Q: The target is a HlyU family transcriptional regulator from Neptunomonas. Its site mixes exposed hydrophobic side chains with charges of both signs and a loop whose backbone needs hydrogen-bond partners. How can a nanobody cover the greasy parts while satisfying the polar ones?

The target sequence is: MSIINILTSLFSTKESREKNYQTEQYKGYVITAQPLSENGQYRINGTVTKDELSHNFIRADQFPSEALCQQETFRKAKLLIDQQGDSLFN

The starting nanobody is: QLQLVESGGGLVQAGGSLRLSCTASGSAYSMGWFRQGPGKEREFVAYIFISDGITYYADSVKGRFTISRDNAKNTLYLQMNSLKSEDTAVYYCAATRGAHGRGAYVWGKGTRVTVSS

Backbone model:
């Protein structure tokens, strides 16, 4: 079973299983951007995973585009990883 | 109240270039370009945060489009190179005054870009 197939199955969460969340790999972590739709805008929501460990983060930031929200979610996740590394999972 | 006026749209042949402008009536926290093609939903094109200059591009325009800003003129630009028929759309400028984008994003009226083969 390839890593690509494993990542694809992780995208199939129940509530969002008709959606295809975007992921990005960064320094051995996997970042999943999961924007929350609120009143015609999108709020930052994302998950950082490594092996079996997971850290979810949400921010106040809202954007008029899902794609823009995804890109900013990736940037904020990279900052978290750079600042905290594996300490994100404590 | 913040107002945005776009200009620079027009008819251009595939492979050509255009430069769009968006003049803001006041200061903004962040600004960007969005577009809506025939029969499509409005989509993100390029975005910039004013204070730190961080920029974002949609994958479909990376390497061809460049967002920039002239702070003295309070004007946002979109340089569009290597234009394709798929770039045909009404291009909208959008901005917010709020650091987190909460509340109102202000939208311009749009400027039409038509790319012919």
């Amino acid at each position: 079973m390839s890593i690509i197939n494993i990542l694809t199955s992780l995208f199939s969460t129940k509530e969002s299983r008709e959606k295809n969340y975007q992921t990005e790999q960064y320094k051995g972590y996997v970042i999943t951007a999961q924007p929350l739709s609120e009143n015609g805008q999108y709020r930052i929501n994302g998950t950082v995973t490594k092996d079996e460990l997971s850290h979810n983060f949400i921010r106040a930031d809202q954007f008029p585009s899902e794609a823009l929200c995804q890109q900013e979610t990736f940037r904020k996740a990279k900052l978290l990883i750079d600042q905290q590394g594996d300490s994100l999972f404590n | 109240q913040l107002q945005l006026v776009e200009s620079g749209g027009g008819l251009v042949q595939a492979g050509g270039s255009l430069r769009l402008s968006c003049t803001a009536s006041g200061s903004a926290y962040s600004m960007g370009w969005f577009r809506q093609g025939p029969g499509k939903e409005r989509e993100f094109v390029a975005y910039i945060f004013i204070s730190d200059g961080i920029t974002y591009y949609a994958d479909s325009v990376k390497g061809r489009f460049t967002i920039s800003r002239d702070n003295a003129k309070n004007t946002l630009y979109l340089q569009m190179n290597s234009l394709k028929s798929e770039d045909t759309a009404v291009y909208y400028c959008a901005a917010t005054r709020g650091a987190h984008g909460r509340g109102a994003y202000v939208w311009g009226k749009g400027t039409r870009v038509t790319v012919s083969s």

A: Comparing mutations offers clues. All structures and binding effects here are computed, with no experimental measurement behind them. Numbering runs sequentially along each chain, without an antibody scheme. Each candidate is built on and compared with the working design, the best so far.

Q: What does Thr96Asn do to the binder? The threonine has no lasting contact with the target.

A: It is predicted to be helpful and enters the working design. Asn96 just reaches target Gln62, and binder Gly101 gains a backbone-to-backbone hydrogen bond with that residue. The benefit may come from better positioning of the binder's loop.

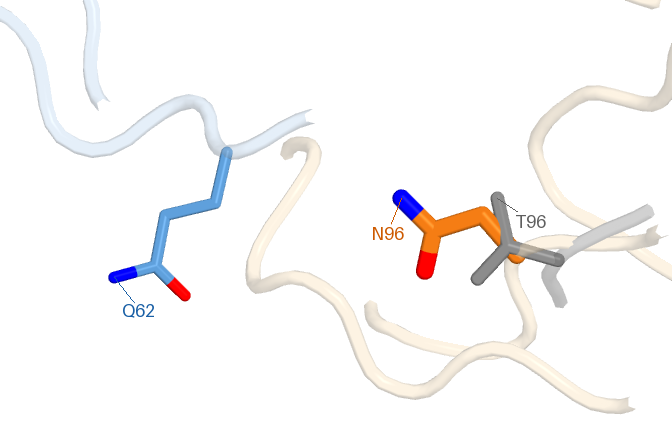
Thr96Asn beside target Gln62, with the old side chain gray, the new one orange and target residues blue. The close-ups each come from a single predicted structure, whose polar contacts are dashed; some don't hold up in repeat predictions, and the text doesn't count them.

Q: How about Ala28Val + Phe49Leu + Gly101Asn? Ala28 has no steady contact, Phe49 rests against target Phe63 and Glu72, and Gly101 makes that backbone bond.

A: Predicted binding is stronger, and all three carry forward. Asn101 keeps the bond and adds packing against target Phe63. Leu49 only grazes target Glu72 and Arg75, and Val28 has no regular partner. Binder Asp52 gains a salt bridge to target Arg75 and Arg102 meets target Ala60, although Gly103 loses its bond to target Gln41. The added contacts plausibly help, but no single mutation can take the credit.

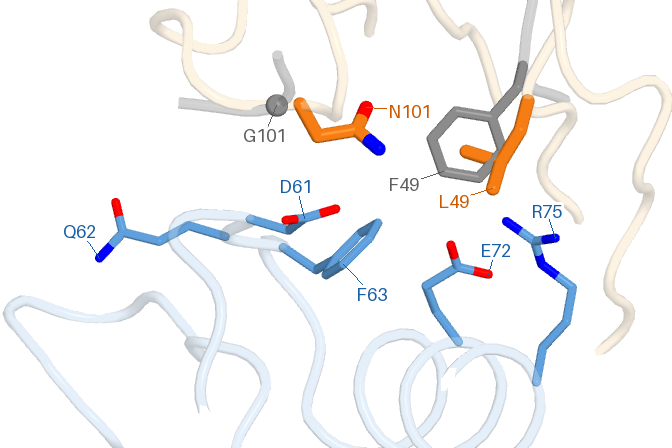
Gly101Asn and Phe49Leu with target Asp61, Gln62, Phe63, Glu72 and Arg75.

Q: And Tyr47Arg + Leu49Val + Arg102Trp? Tyr47 lies against target Leu68, Leu49 skims the same helix, and Arg102 touches target Ala60.

A: This candidate is predicted to be very harmful. It has no reliably modelled placement, so its contacts are unknown. Replacing an aromatic ring with a charge beside a leucine is one possible cause.

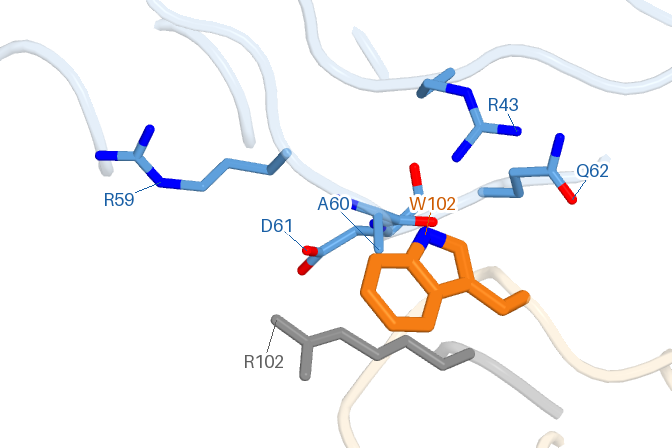
Arg102Trp overlaid on the working design's pose, near target Arg43, Arg59 and Ala60.

Q: Binder His100 lightly touches target Asp61 and Lys76. What happens with His100Asp?

A: Predicted binding is about the same, so the working design keeps histidine. Asp100 sits near the like charge of target Asp61, but the contact may be too peripheral for repulsion to matter.

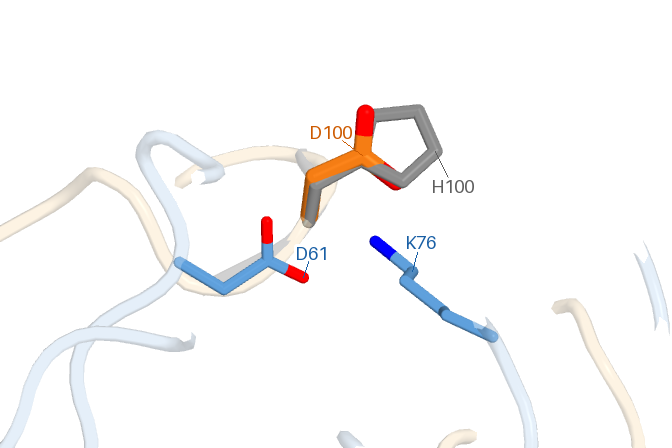
His100Asp with target Asp61 and Lys76.

Q: What of Asp52His + Ile54Asp + Arg102Ile? Asp52 pairs with target Arg75, Ile54 leans on that arginine, and Arg102 contacts target Ala60.

A: Together they are predicted to destabilize the complex greatly. His52 hardly reaches target Arg75, while Asp54 takes over the salt bridge and binder Tyr56 adds packing there. Ile102 still meets target Ala60. These contacts do not readily explain the loss, though a relocated charge may be a poor substitute for isoleucine's hydrophobic cover.

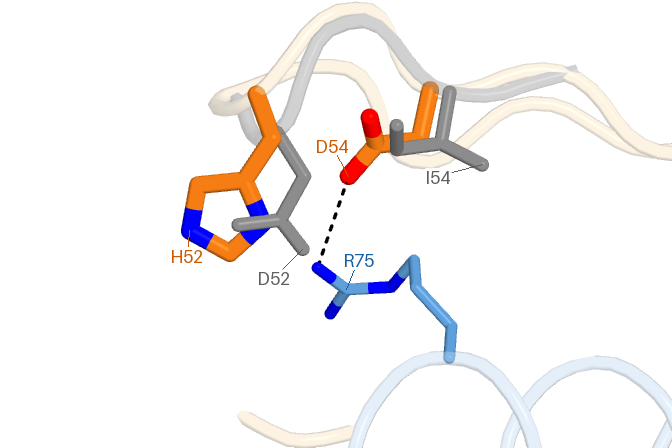
Ile54Asp and Asp52His around target Arg75.

Q: How does Thr55Ile + His100Asp + Tyr105His fare? Thr55 has no steady contact and His100 only light ones. Tyr105 lies against target Gln41, Gln62, Phe63 and Pro64, and bonds to the Gln62 backbone.

A: The set is predicted to stabilize the complex and joins the working design. His105 hydrogen-bonds to target Gln41 through both backbone and side chain, while still covering Phe63 and Pro64. Binder Asn101 adds packing against target Asp61 and a bond to the Gln62 backbone, and binder Tyr47 reaches target Phe63. Ile55 has no lasting contact and Asp100 remains marginal. The smaller ring may let its neighbours settle closer, though its effect is not isolated.

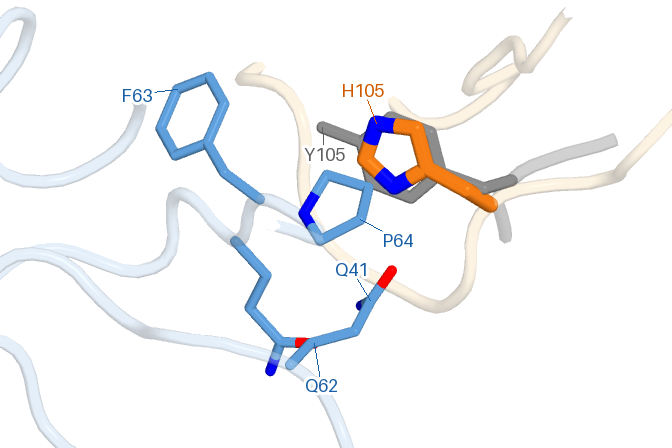
Tyr105His among target Gln41, Gln62, Phe63 and Pro64.

Q: Binder Leu49 now brushes target Phe63, Glu72 and Arg75. What does Leu49Pro do?

A: Predicted binding is far weaker, and no dependable arrangement of the complex emerges. Proline lacks a backbone amide hydrogen and restricts the chain, so it probably distorts the strand that also carries binder Tyr47.

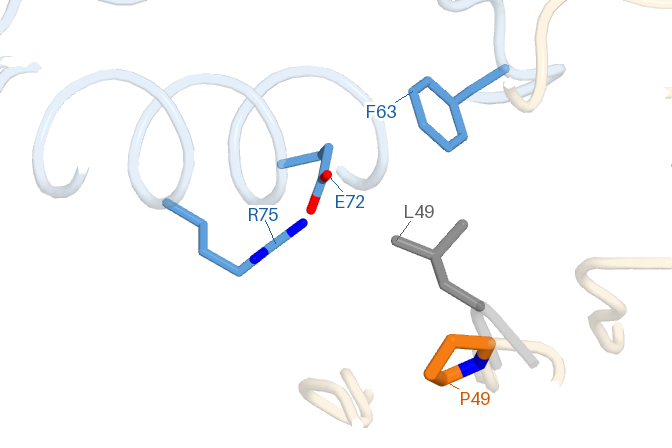
Leu49Pro overlaid on the working design's pose, with target Phe63, Glu72 and Arg75.

Q: What about Leu49Phe + Asp100Thr + Asn101Gly? Leu49 and Asp100 make glancing contacts, while Asn101 packs against target Asp61 and Phe63 and bonds to the Gln62 backbone.

A: The combination is predicted to be harmful. Phe49 regains its packing and Thr100 stays marginal, but Gly101 retains only the bond between backbones. Binder Gly103 gains a bond to target Gln62, while binder Asp52 loses its salt bridge and Arg102 approaches the like charge of target Arg43. The losses seem to outweigh the gains.

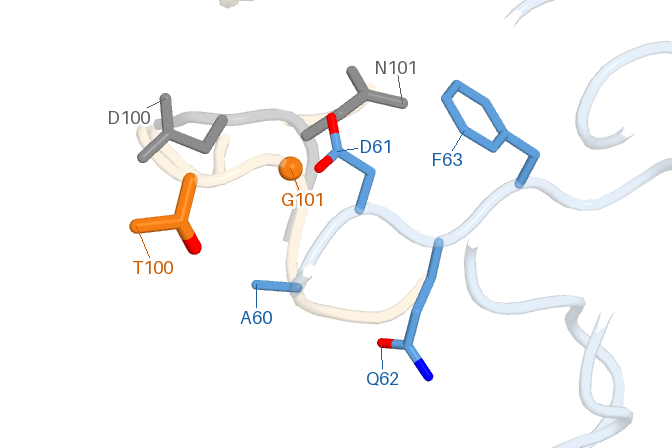
Asn101Gly and Asp100Thr along target Ala60, Asp61, Gln62 and Phe63.

Q: Suppose the only mutation is Asn101Leu, at the asparagine that lies along target Asp61, Gln62 and Phe63?

A: That is predicted to be very harmful. Leucine preserves the packing and the bond between backbones, but its side chain cannot hydrogen-bond to target Gln62. Because the two residues are similar in size, the polar amide is probably what matters: covering a backbone group without giving it a partner is costly.

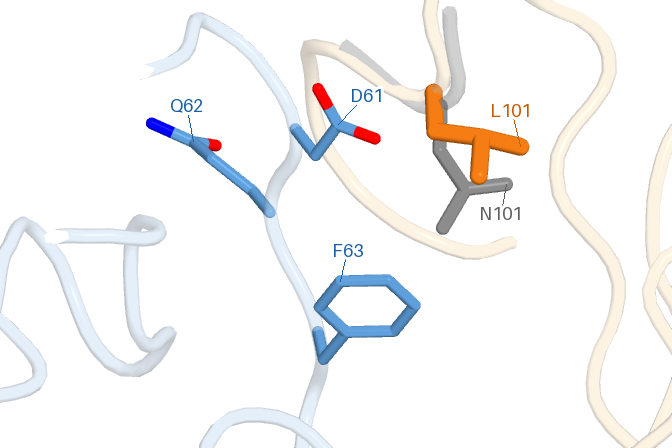
Asn101Leu against target Asp61, Gln62 and Phe63.

Q: And Asp52Gln + Asn101His + Gly103Tyr? Asp52 pairs with target Arg75, Asn101 lies along the target loop, and the Gly103 backbone is by now bonded to target Gln41 again.

A: Predicted binding is weaker. Gln52 gives up the salt bridge, His101 packs but lacks asparagine's side-chain bond, and Tyr103 finds no steady partner. Binder His105 also loses its bonds to target Gln41. Any of these polar losses could contribute.

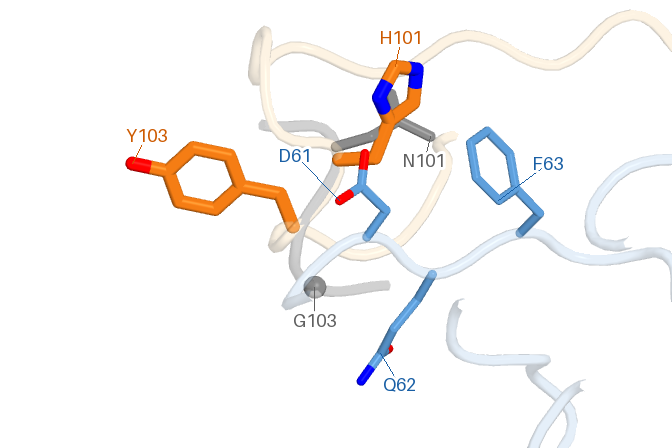
Asn101His and Gly103Tyr with target Asp61, Gln62 and Phe63.

Q: What comes of Val28Thr + Asp100Thr + Asn101Gly? Val28 has no regular contact, Asp100 grazes target Ala60 and Asp61, and Asn101 bonds to target Gln62.

A: This candidate is predicted to destabilize the complex. Neither threonine adds a contact, and Gly101 keeps only its backbone bond. Binder Gly103 gains a bond to target Gln62, while Phe44 loses touch with target Ser65. The missing asparagine side chain is a likely cause.

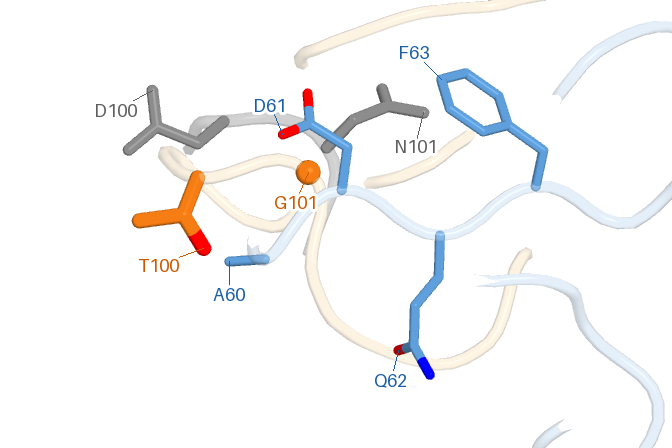
Asn101Gly and Asp100Thr beside the target loop from Ala60 to Phe63.

Q: How about Asp100Thr + Asn101Gly + Arg102Ser, at the residues facing target Ala60 through Phe63?

A: It is predicted to be harmful. Ser102 still meets target Ala60 and Gly103 gains the bond to target Gln62, but asparagine's side-chain contacts vanish, and binder Tyr57 loses its backbone bond to target Gln71. The recurring Asp100Thr + Asn101Gly pair looks responsible, with the contacts pointing more toward glycine.

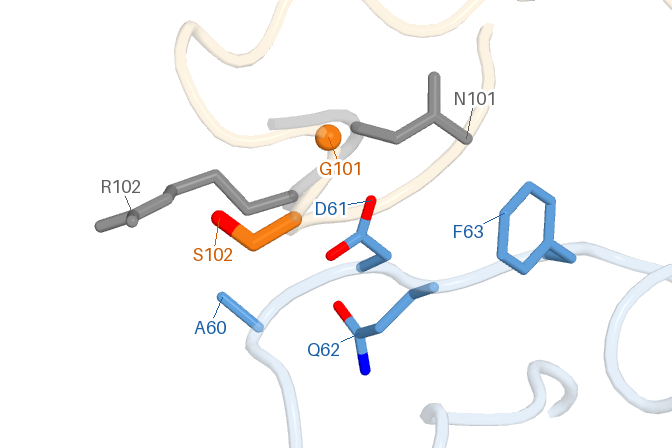
Asn101Gly and Arg102Ser with target Ala60, Asp61, Gln62 and Phe63.

Q: What does Arg102Ser do alone, where arginine rests on target Ala60?

A: It is predicted to be harmless but brings no clear gain, so arginine stays. Serine makes the same contact, suggesting that neither length nor positive charge is needed here. That also shifts suspicion in the previous candidate onto its other mutations.

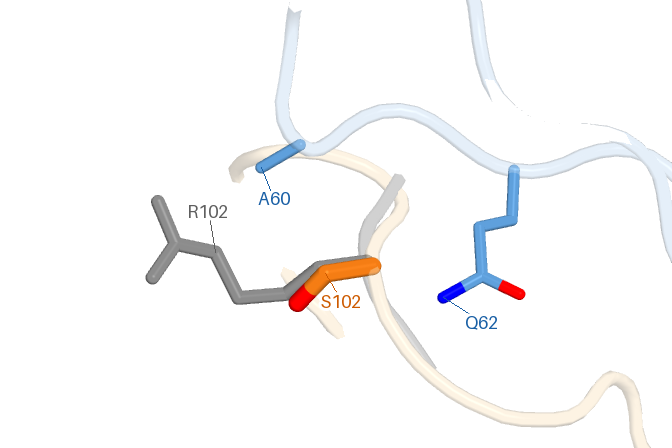
Arg102Ser near target Ala60 and Gln62.

Q: What about Asn101Gln + Gly103His + His105Leu? Asn101 bonds to target Gln62, the other two bond to target Gln41, and His105 also covers target Phe63 and Pro64.

A: Predicted binding is much weaker. Gln101 touches target Gln62 but bonds to target Asn39 instead. His103 has no lasting contact, and Leu105 packs against target Gln41 and Pro64 without hydrogen bonds. Nearby contacts shift too, with binder Asn96 bonding to target Gln41. The rearranged network apparently cannot replace the original.

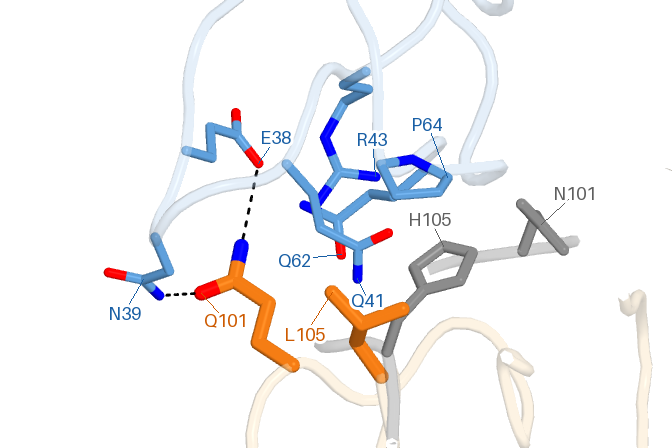
Asn101Gln and His105Leu, with the earlier binder overlaid on the new pose, near target Asn39, Gln41, Gln62 and Pro64.

Q: Binder Tyr47 sits against target Phe63 and Leu68. How does Tyr47His fare?

A: It is predicted to destabilize the complex severely, leaving the binder's placement uncertain. A smaller, more polar ring probably covers this hydrophobic patch poorly.

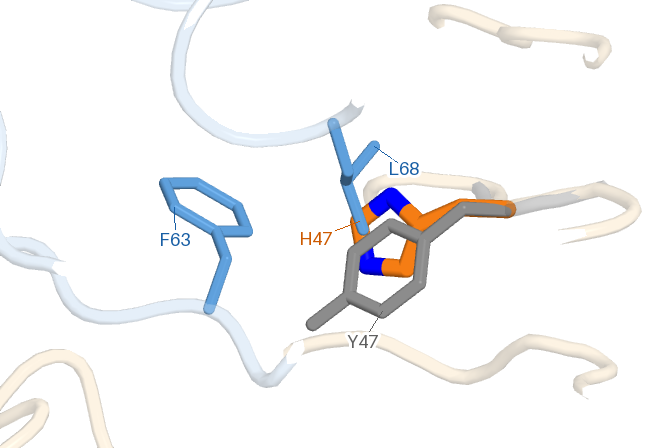
Tyr47His overlaid on the working design's pose, with target Phe63 and Leu68.

Q: And Asn96Lys + Asn101Gly + Arg102Ser? Asn96 grazes target Gln62, Asn101 bonds to it, and Arg102 touches target Ala60.

A: These are predicted to be very harmful together. Lys96 gains a bond to the backbone of target Gln62, but asparagine's side-chain contacts at 101 disappear and Ser102 scarcely reaches target Ala60. Binder Gly103 and His105 lose their backbone bonds to target Gln41. The long lysine may displace a loop already loosened by glycine.

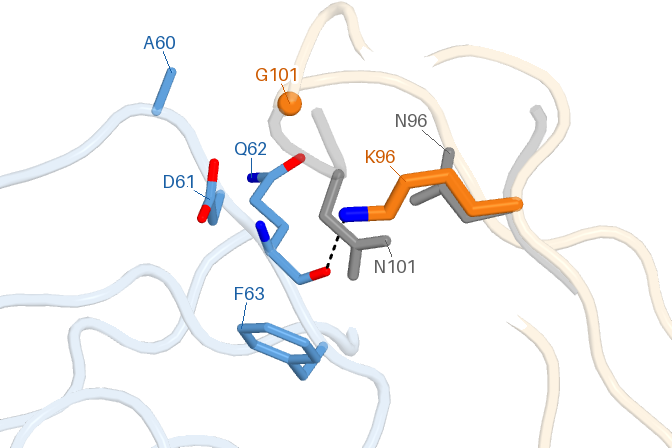
Asn101Gly and Asn96Lys with target Ala60, Asp61, Gln62 and Phe63.

Q: What happens with Tyr47Trp + Leu49Gln + Tyr56Glu? Tyr47 covers target Phe63 and Leu68, and Leu49 makes light contacts. Tyr56 lies along target Leu68, Gln71 and Glu72, bonding to Glu72 and Arg75.

A: Predicted binding is far weaker, with no trustworthy structure from which to read contacts. Glu56 might repel target Glu72, and tryptophan might crowd the patch, but their effects cannot be separated.

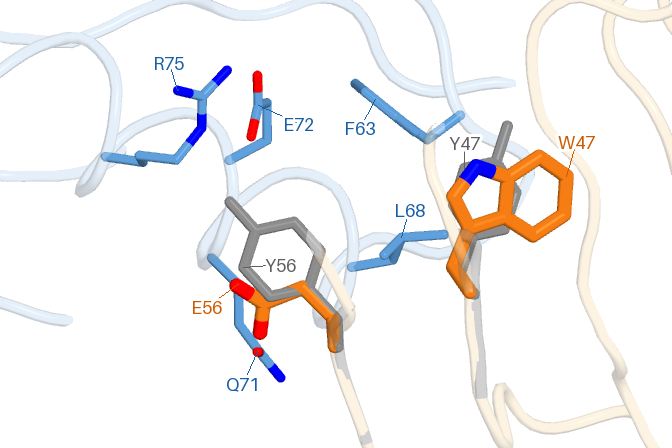
Tyr56Glu and Tyr47Trp overlaid on the working design's pose, with target Phe63, Leu68, Gln71, Glu72 and Arg75.

Q: At those same positions, facing target Phe63 and the helix, what does Tyr47Phe + Leu49Met + Tyr56Ser do?

A: It is predicted to be very harmful, and the binding geometry is again unresolved. Phenylalanine and methionine are fairly conservative replacements, so suspicion falls on serine, which lacks tyrosine's surface and reach. The other two may still contribute.

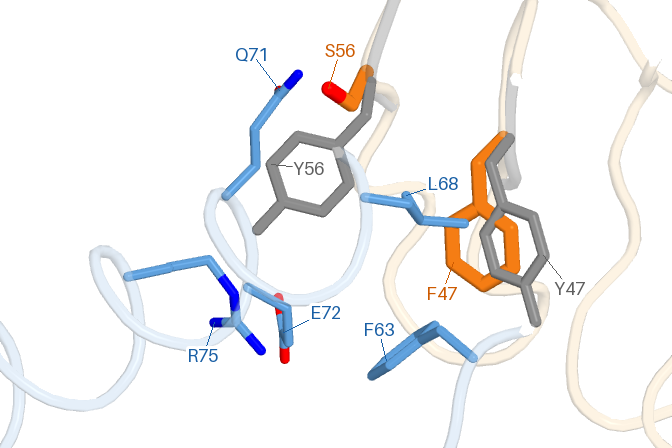
Tyr56Ser and Tyr47Phe overlaid on the working design's pose, near target Phe63, Leu68, Gln71, Glu72 and Arg75.

Q: And Tyr56Lys alone, replacing the tyrosine that packs along the target helix and bonds to its Glu72 and Arg75?

A: The mutation is predicted to destabilize the complex greatly, and no placement is convincing. Lysine could in principle pair with target Glu72, but charge seems unable to replace a flat ring whose hydroxyl can both donate and accept hydrogen bonds.

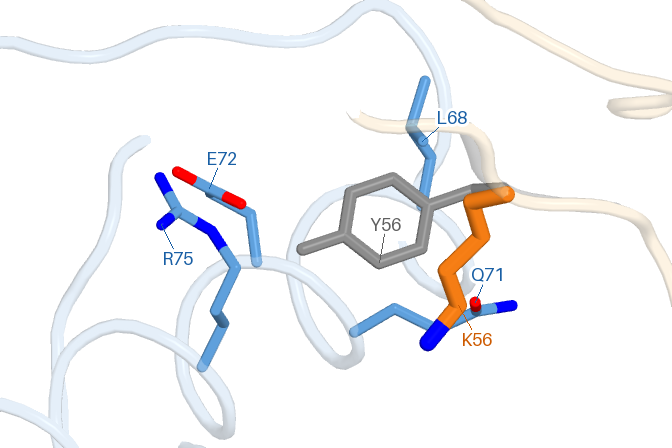
Tyr56Lys overlaid on the working design's pose, with target Leu68, Gln71, Glu72 and Arg75.

Q: Which design is best overall?

A: It is the one carrying Ala28Val + Phe49Leu + Thr55Ile + Thr96Asn + His100Asp + Gly101Asn + Tyr105His. Its predicted binding is far stronger than that of the start, and its interface is modelled with confidence.

Its sequence is: QLQLVESGGGLVQAGGSLRLSCTASGSVYSMGWFRQGPGKEREFVAYILISDGIIYYADSVKGRFTISRDNAKNTLYLQMNSLKSEDTAVYYCAANRGADNRGAHVWGKGTRVTVSS

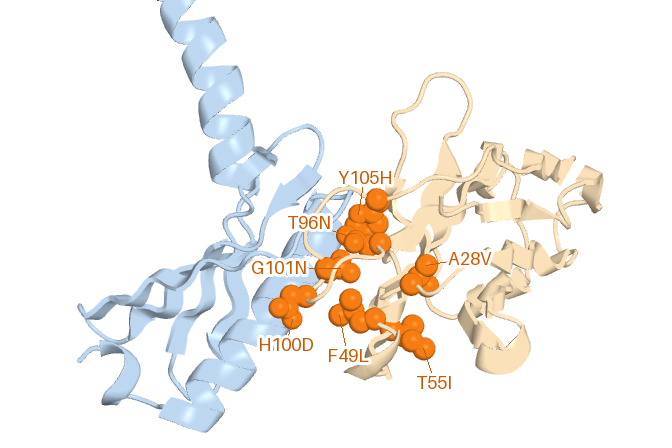
The whole final complex, with the target pale blue, the binder pale orange and side chains that differ from the start as orange spheres.

Q: What does this target want from a binder?

A: The predictions favor aromatic cover for the hydrophobic patch: binder Tyr47 on target Phe63 and Leu68, supported by binder Phe34, Phe44 and Trp107 around target Pro64 and Leu68. Along the helix they favor binder Tyr56 for both packing and hydrogen bonds, with an acidic Asp52 and a hydrophobic Ile54 meeting target Arg75.

Along the target loop, they favor compact polar side chains. Binder Asn101 satisfies the backbone of target Gln62, with Asn96 nearby, while binder Gly103 and His105 engage target Gln41. The preferences at binder positions 52, 54, 103 and 105 are less certain because they rest on combined mutations. There is some freedom at binder positions 100, which accepts histidine or aspartate, and 102, which accepts arginine or serine.

In the binder, the predictions argue against proline at 49, histidine at 47, trading the Tyr56 ring for a charged or small side chain, and replacing Asn101 with a residue that covers the target backbone without supplying the same side-chain hydrogen bond.